# Side-chain edits in a minibinder against ribosomal RNA large subunit methyltransferase H

The target was bacterial ribosomal RNA large subunit methyltransferase H.

Target sequence: MNFKIIYISSEKNSNIEILVNNYIKKIKHLAEIDLFKIHNKNKSKKKKFNIDYESNLIINQLSKNDINILLDEKGDVYETIKFSRFIQKKFLYTSKKIVFIIGGAYGFNEKLNKTIEKKISLSKFTYTHDMARLLLIEQIYRAITIIKNIPYHNQ

Starting minibinder: MSEAERLARELRARAEDAEDFVYAFILRALADLLEMPADEFDEHFRVYVDFLRANPELYEDFADIVRQIASIASRKFGGRRYDFN

All structures and binding effects described here were computed, and none was measured.

## 1. Position 40

The first variant changed E to D at position 40 of the starting design, which served as the template, the best design so far. Computed binding was essentially unchanged, and the template was kept.

E40, in the binder's third helix, had only grazed target N22. Aspartate kept the charge on a shorter side chain and made no lasting contact. Elsewhere, binder N55 lost its packing and hydrogen bond with target T126, at no evident cost.

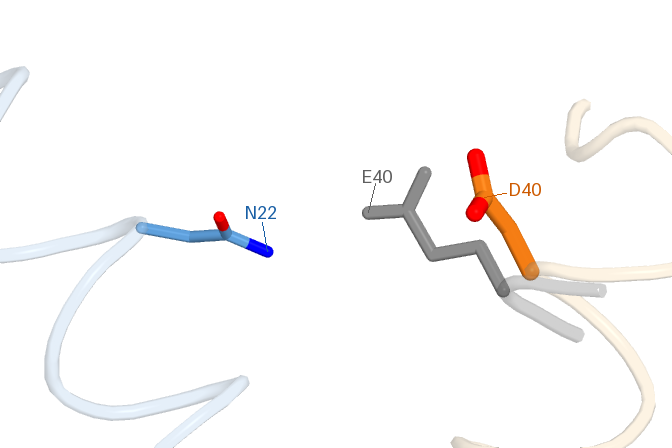
E to D at position 40 is shown near target N22, with the old side chain gray, the new one orange and target residues blue. In every panel, a dashed line is a polar contact in that particular model; the description keeps to bonds found in a majority of the models.

## 2. Positions 25 and 58

This variant combined F to A at position 25 with L to Q at position 58. It underperformed in silico, so neither edit was kept.

In the template, F25 of the second helix lay against target M131, L134, L135 and E138, and L58 of the fourth helix rested on target F125. The variant could not be placed reliably on the target. Removing a ring and making a leucine polar plausibly weakened both hydrophobic contacts, but the effects of the edits could not be separated.

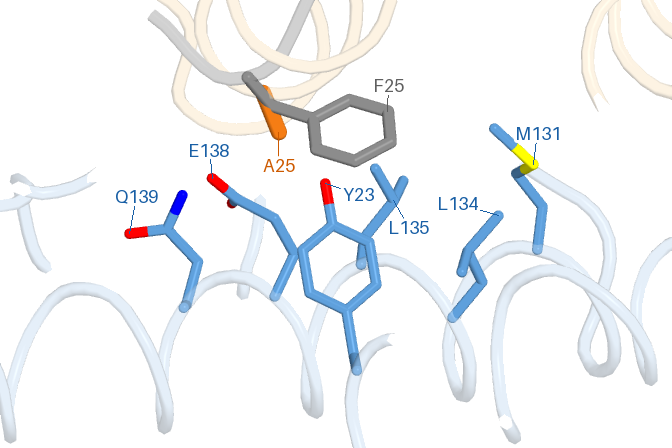
F to A at position 25 is shown among target M131, L134, L135 and E138.

## 3. Position 25

With F to Y at position 25 as the only edit, the modelled interaction got weaker. The template stayed as it was.

Tyrosine differs from phenylalanine only by a hydroxyl, yet the binding pose became uncertain. The original ring sat against the nonpolar side chains of target M131, L134 and L135. This site may have lacked either the room for a hydroxyl or a well-placed partner to repay the cost of stripping away its water.

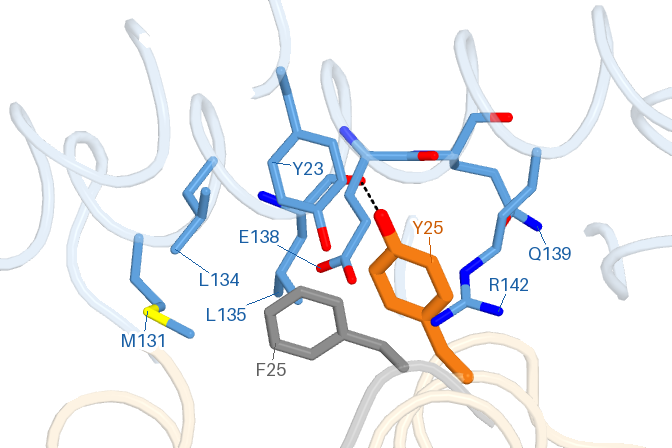
F to Y at position 25 is shown with target M131, L134, L135, E138 and Q139.

## 4. Positions 21 and 40

Next came F to Q at position 21, together with E to L at position 40. Computed binding held about level, and the edits were not carried forward.

F21, in the second helix, had leaned on target L135 and Q139. Glutamine instead touched target E79 and L122, and hydrogen-bonded to the T80 side chain and the backbone of Y78, T80 and L122. L40 found no stable partner. Meanwhile, binder F25 lost contact with target M131, and binder N55 stopped packing against target T126. New hydrogen bonds need not bring a net gain, since they often replace bonds to water.

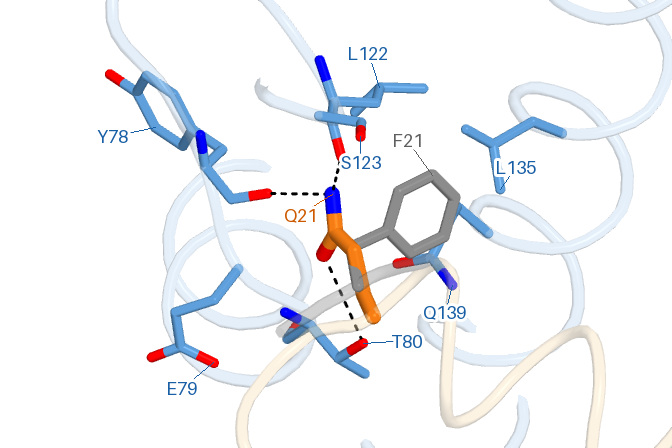
F to Q at position 21 is shown with target Y78, E79, T80, L122, L135 and Q139.

## 5. Positions 19 and 51

The edits E to Y at position 19 and F to A at position 51 gave a variant that was expected to be a weaker binder. It was set aside.

E19, in a binder loop, had only brushed target E79, whereas F51 of the third helix had nestled against target Y127 and M131. No dependable pose emerged for the variant. Losing the ring at 51 seemed the likelier cause, because alanine cannot cover the same surface, although the tyrosine may also have interfered.

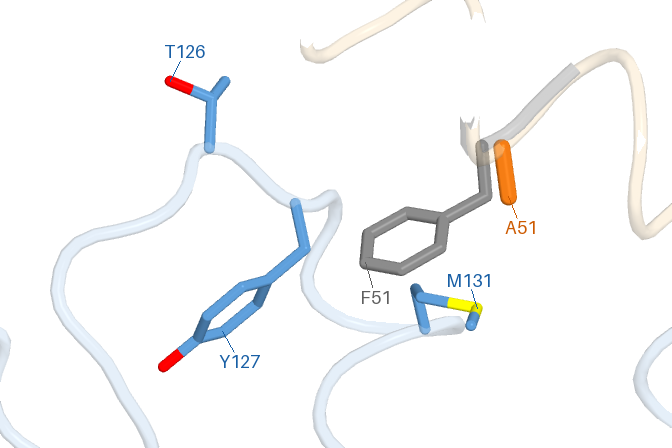
F to A at position 51 is shown near target T126, Y127 and M131, with the variant overlaid on the template's pose.

## 6. Position 32

Changing D to P at position 32 was expected to hurt binding, and the template was retained.

Binder D32 had made only glancing contact with target Y23, Y152 and H153, too little to explain why the variant's placement became unreliable. It did, however, lie within the second helix. Proline lacks the backbone NH that helical hydrogen bonding needs, so it may have distorted the helix that presented binder F21, F25 and R28.

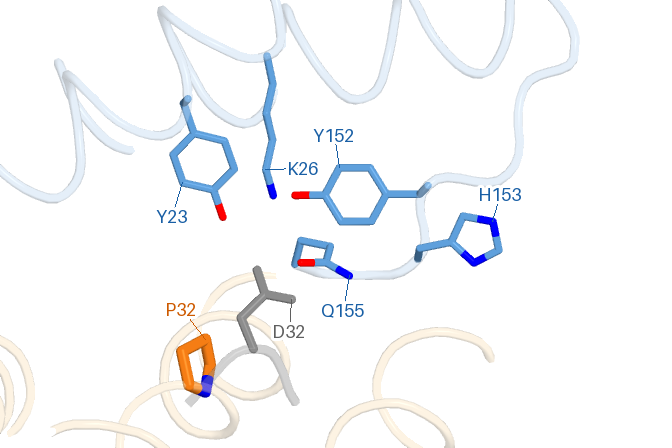
D to P at position 32 is shown near target Y23, Y152 and H153.

## 7. Positions 44 and 48

This variant paired H to F at position 44 with Y to R at position 48. Computed binding went down, and the pair was dropped.

H44 and Y48, a turn apart on the third helix, had both rested against target L19. After the edits, the complex could not be modelled with confidence. A charged arginine could be a poor neighbor for leucine, but this variant alone could not show which edit was responsible.

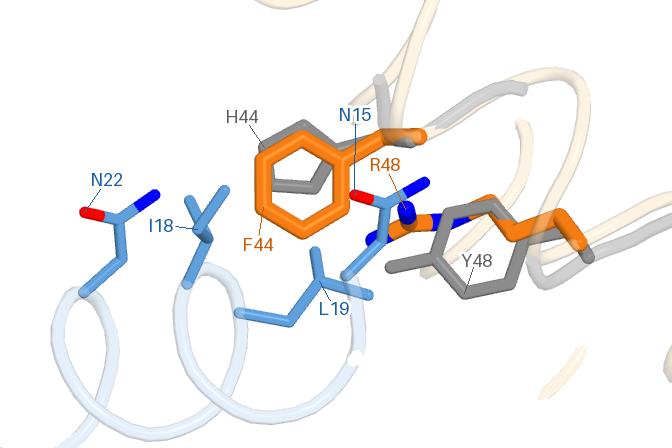
H to F at position 44 and Y to R at position 48 are shown near target N15, I18, L19 and N22, overlaid on the template's pose.

## 8. Position 21

The edit F to Y at position 21 left the modelled interaction about as strong as before. It was not adopted.

The ring kept its contacts with target L135 and Q139 and also reached E138. The tyrosine hydrogen-bonded to E138 and to the backbone of L135 and Q139. Unlike position 25, this site accommodated a hydroxyl, perhaps because these partners compensated for the water it gave up.

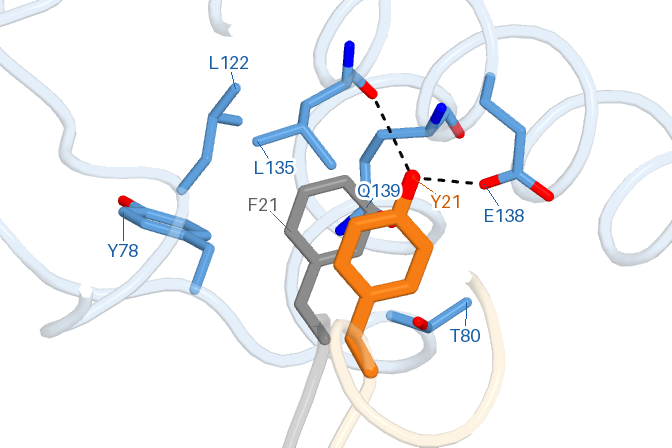
F to Y at position 21 is shown with target L135, E138 and Q139.

## 9. Positions 21 and 43

A variant carrying F to M at position 21 and E to S at position 43 outperformed the template in silico. It became the new template.

Where F21 had touched target L135 and Q139, M21 settled against Y78, E79, T80, F83 and Q139, with a backbone hydrogen bond to Q139. In the third helix, E43 had only skimmed target N15 and I18, while S43 fitted against N15 and hydrogen-bonded to it through the backbone. Binder E19 also gained contact with target E79 and a backbone-to-backbone hydrogen bond with target T80.

Flexible methionine may have followed the surface better than a rigid ring, and small serine may have allowed a closer approach. Neither edit was tested alone, so the credit belonged to the pair.

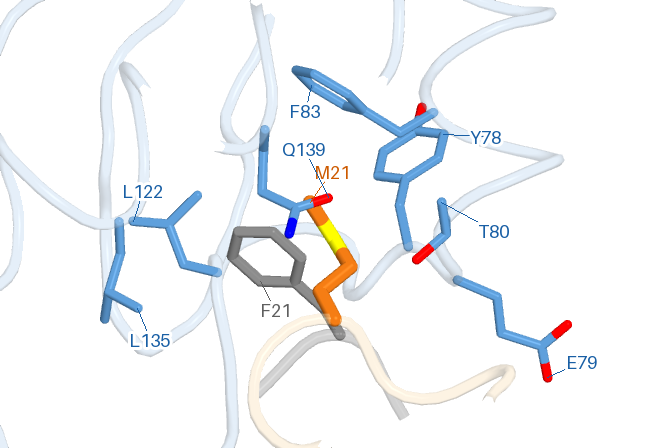
F to M at position 21 is shown among target Y78, E79, T80, F83, L135 and Q139.

## 10. Position 44

With H to M at position 44, the design was expected to be a weaker binder. Histidine was retained.

H44 had contacted target L19. Methionine touched both N15 and L19, while neighboring binder S43 lost its packing against N15. These contacts did not clearly explain the decline, though a flexible chain may have suited this surface less well than a flat ring.

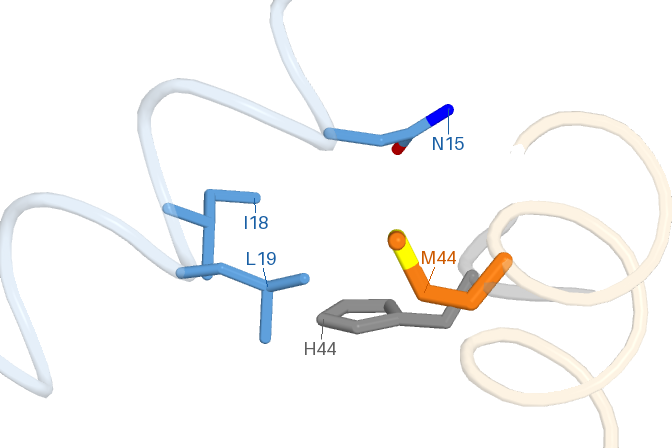
H to M at position 44 is shown with target N15, I18 and L19.

## 11. Position 19

Shortening E to D at position 19 made little difference to computed binding, so the template did not change.

Both residues touched target E79 and formed a backbone-to-backbone hydrogen bond with target T80. Both also held a negative charge near that of E79. The edit thus preserved the favorable contacts and the possible repulsion alike.

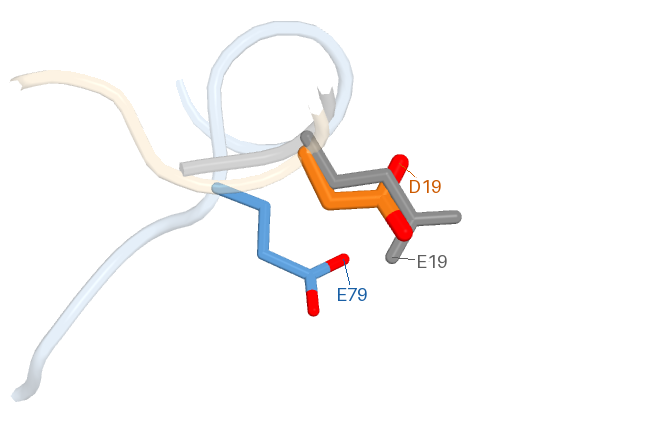
E to D at position 19 is shown beside target E79.

## 12. Position 44

The edit H to F at position 44 was made alone, and the modelled interaction got stronger. This variant became the template.

Histidine had touched only target L19, whereas phenylalanine spread across N15, I18 and L19. Binder S43 and V47 gave up their packing against N15. A larger, nonpolar ring probably covered the target's isoleucine and leucine more effectively. The result also suggested that the decline in variant 7 came from the arginine at 48, alone or in combination, although the template had changed since then.

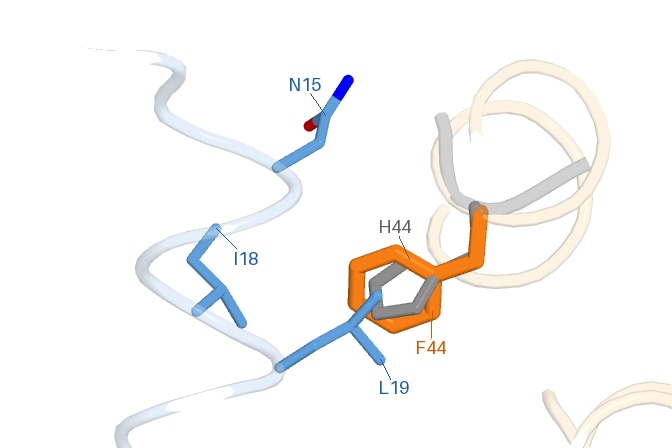
H to F at position 44 is shown with target N15, I18 and L19.

## 13. Positions 21 and 25

After M to Y at position 21 and F to I at position 25, computed binding went down sharply. Both edits were discarded.

M21 had lain against target Y78, E79, T80, F83 and Q139, and F25 against target M131, L134, L135 and E138. The variant had no trustworthy pose. Tyrosine at 21 had been tolerated in an earlier template, which cast suspicion on isoleucine, a branched residue without the reach of a ring. Giving up methionine could also have contributed.

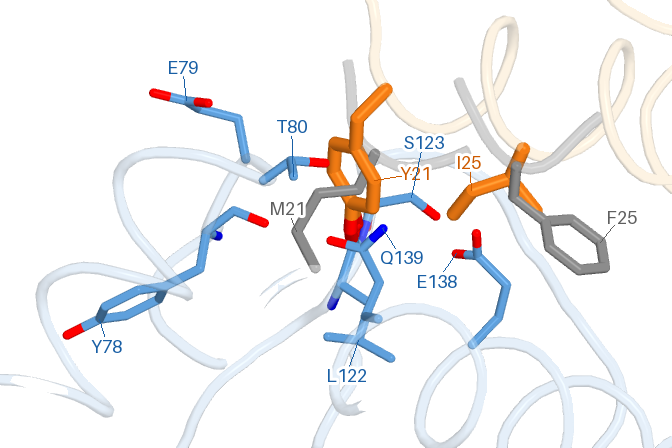
M to Y at position 21 and F to I at position 25 are shown with target Y78, E79, T80, E138 and Q139.

## 14. Position 51

Exchanging F to Y at position 51 was expected neither to help nor to hurt appreciably. The template kept its phenylalanine.

Either ring lay against target Y127 and M131, and the hydroxyl added no hydrogen bond to the target. Together with variant 5, this suggested that the ring itself supplied the useful contact.

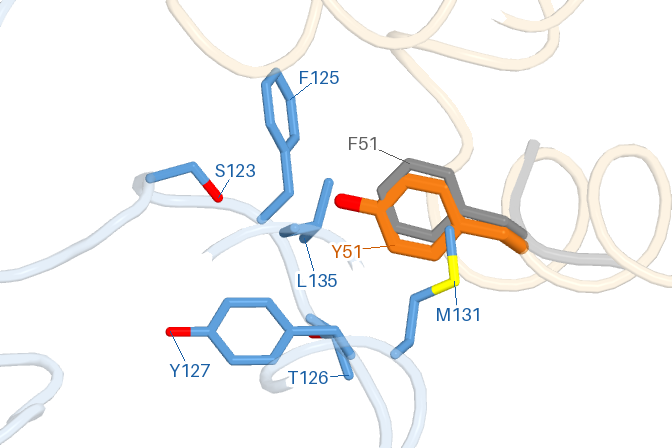
F to Y at position 51 is shown with target F125, Y127 and M131.

## 15. Position 22

The variant with V to A at position 22 was expected to be a far stronger binder. It took over as the template.

V22, in the second helix, had pressed against target S123 and F125, while alanine touched L135 instead. Nearby, binder D20 gained packing and a hydrogen bond with target S123, plus a hydrogen bond to the backbone of target K124. Binder E19 lost its packing with target E79 and its bond to target T80.

The branched valine may have acted as a spacer, holding the binder's loop away from the target's. On that reading, the smaller, helix-friendly alanine helped largely by letting a neighbor reach its partners.

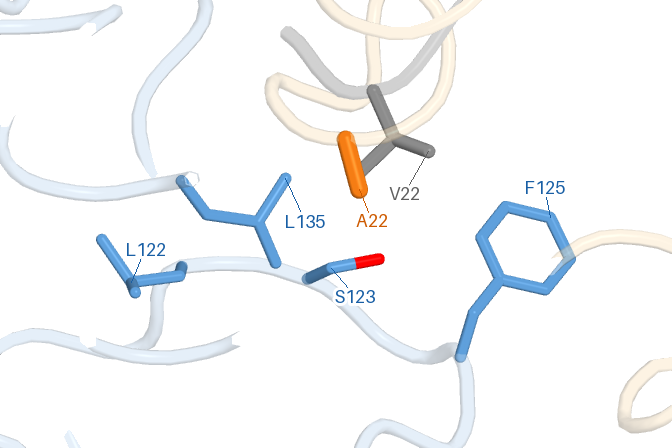
V to A at position 22 is shown among target L122, S123, F125 and L135.

## 16. Position 44

With F to M at position 44, the variant underperformed in silico by a wide margin. Phenylalanine stayed.

Methionine kept contact with target N15 and L19 but lost I18. Binder S43 gained packing and a hydrogen bond with N15, which evidently did not compensate. Methionine had now fallen short of both histidine and phenylalanine, suggesting that this surface preferred a ring, especially a nonpolar one.

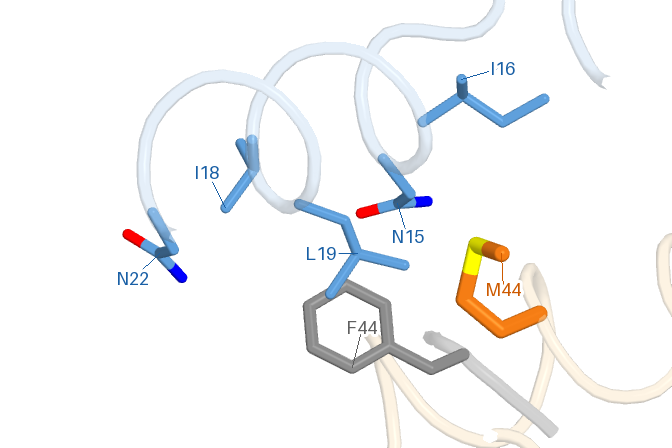
F to M at position 44 is shown with target N15, I16, I18 and L19.

## What the predictions favor

The best design carried F to M at position 21, V to A at position 22, E to S at position 43 and H to F at position 44. It far outperformed the starting design in silico, and its interface was modelled with confidence.

Final sequence: MSEAERLARELRARAEDAEDMAYAFILRALADLLEMPADEFDSFFRVYVDFLRANPELYEDFADIVRQIASIASRKFGGRRYDFN

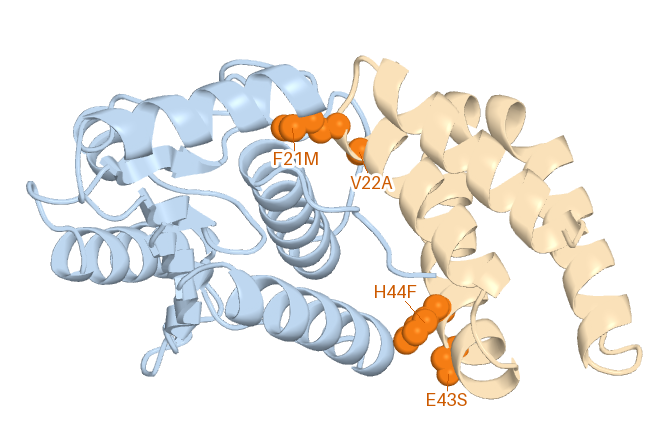
The whole final complex is shown with the target pale blue, the binder pale orange and the side chains that differ from the start as orange spheres.

The predictions favored aromatic rings at the core of the binder's interface: F25 against target M131, L134 and L135, F44 against target I18 and L19, and phenylalanine or tyrosine at 51 against target Y127 and M131. They also favored a small residue at 22, which appeared to let binder D20 reach target S123 and K124. Methionine at 21, beside target Y78 to T80 and F83, was favored in combination with serine at 43, beside target N15.

Binder Y48 and L58 maintained contacts with target L19 and F125 respectively, but neither was edited alone. The salt bridges from binder E16, R28 and E57 to target R142, E138 and K124 persisted untested. The edits tried at position 40, and aspartate at 19, offered no computed gain.

The predictions argued against tyrosine at 25, methionine at 44 and proline at 32. With less certainty, because these edits came in pairs, they also argued against removing the rings at 25 or 51, placing arginine at 48 or making position 58 polar.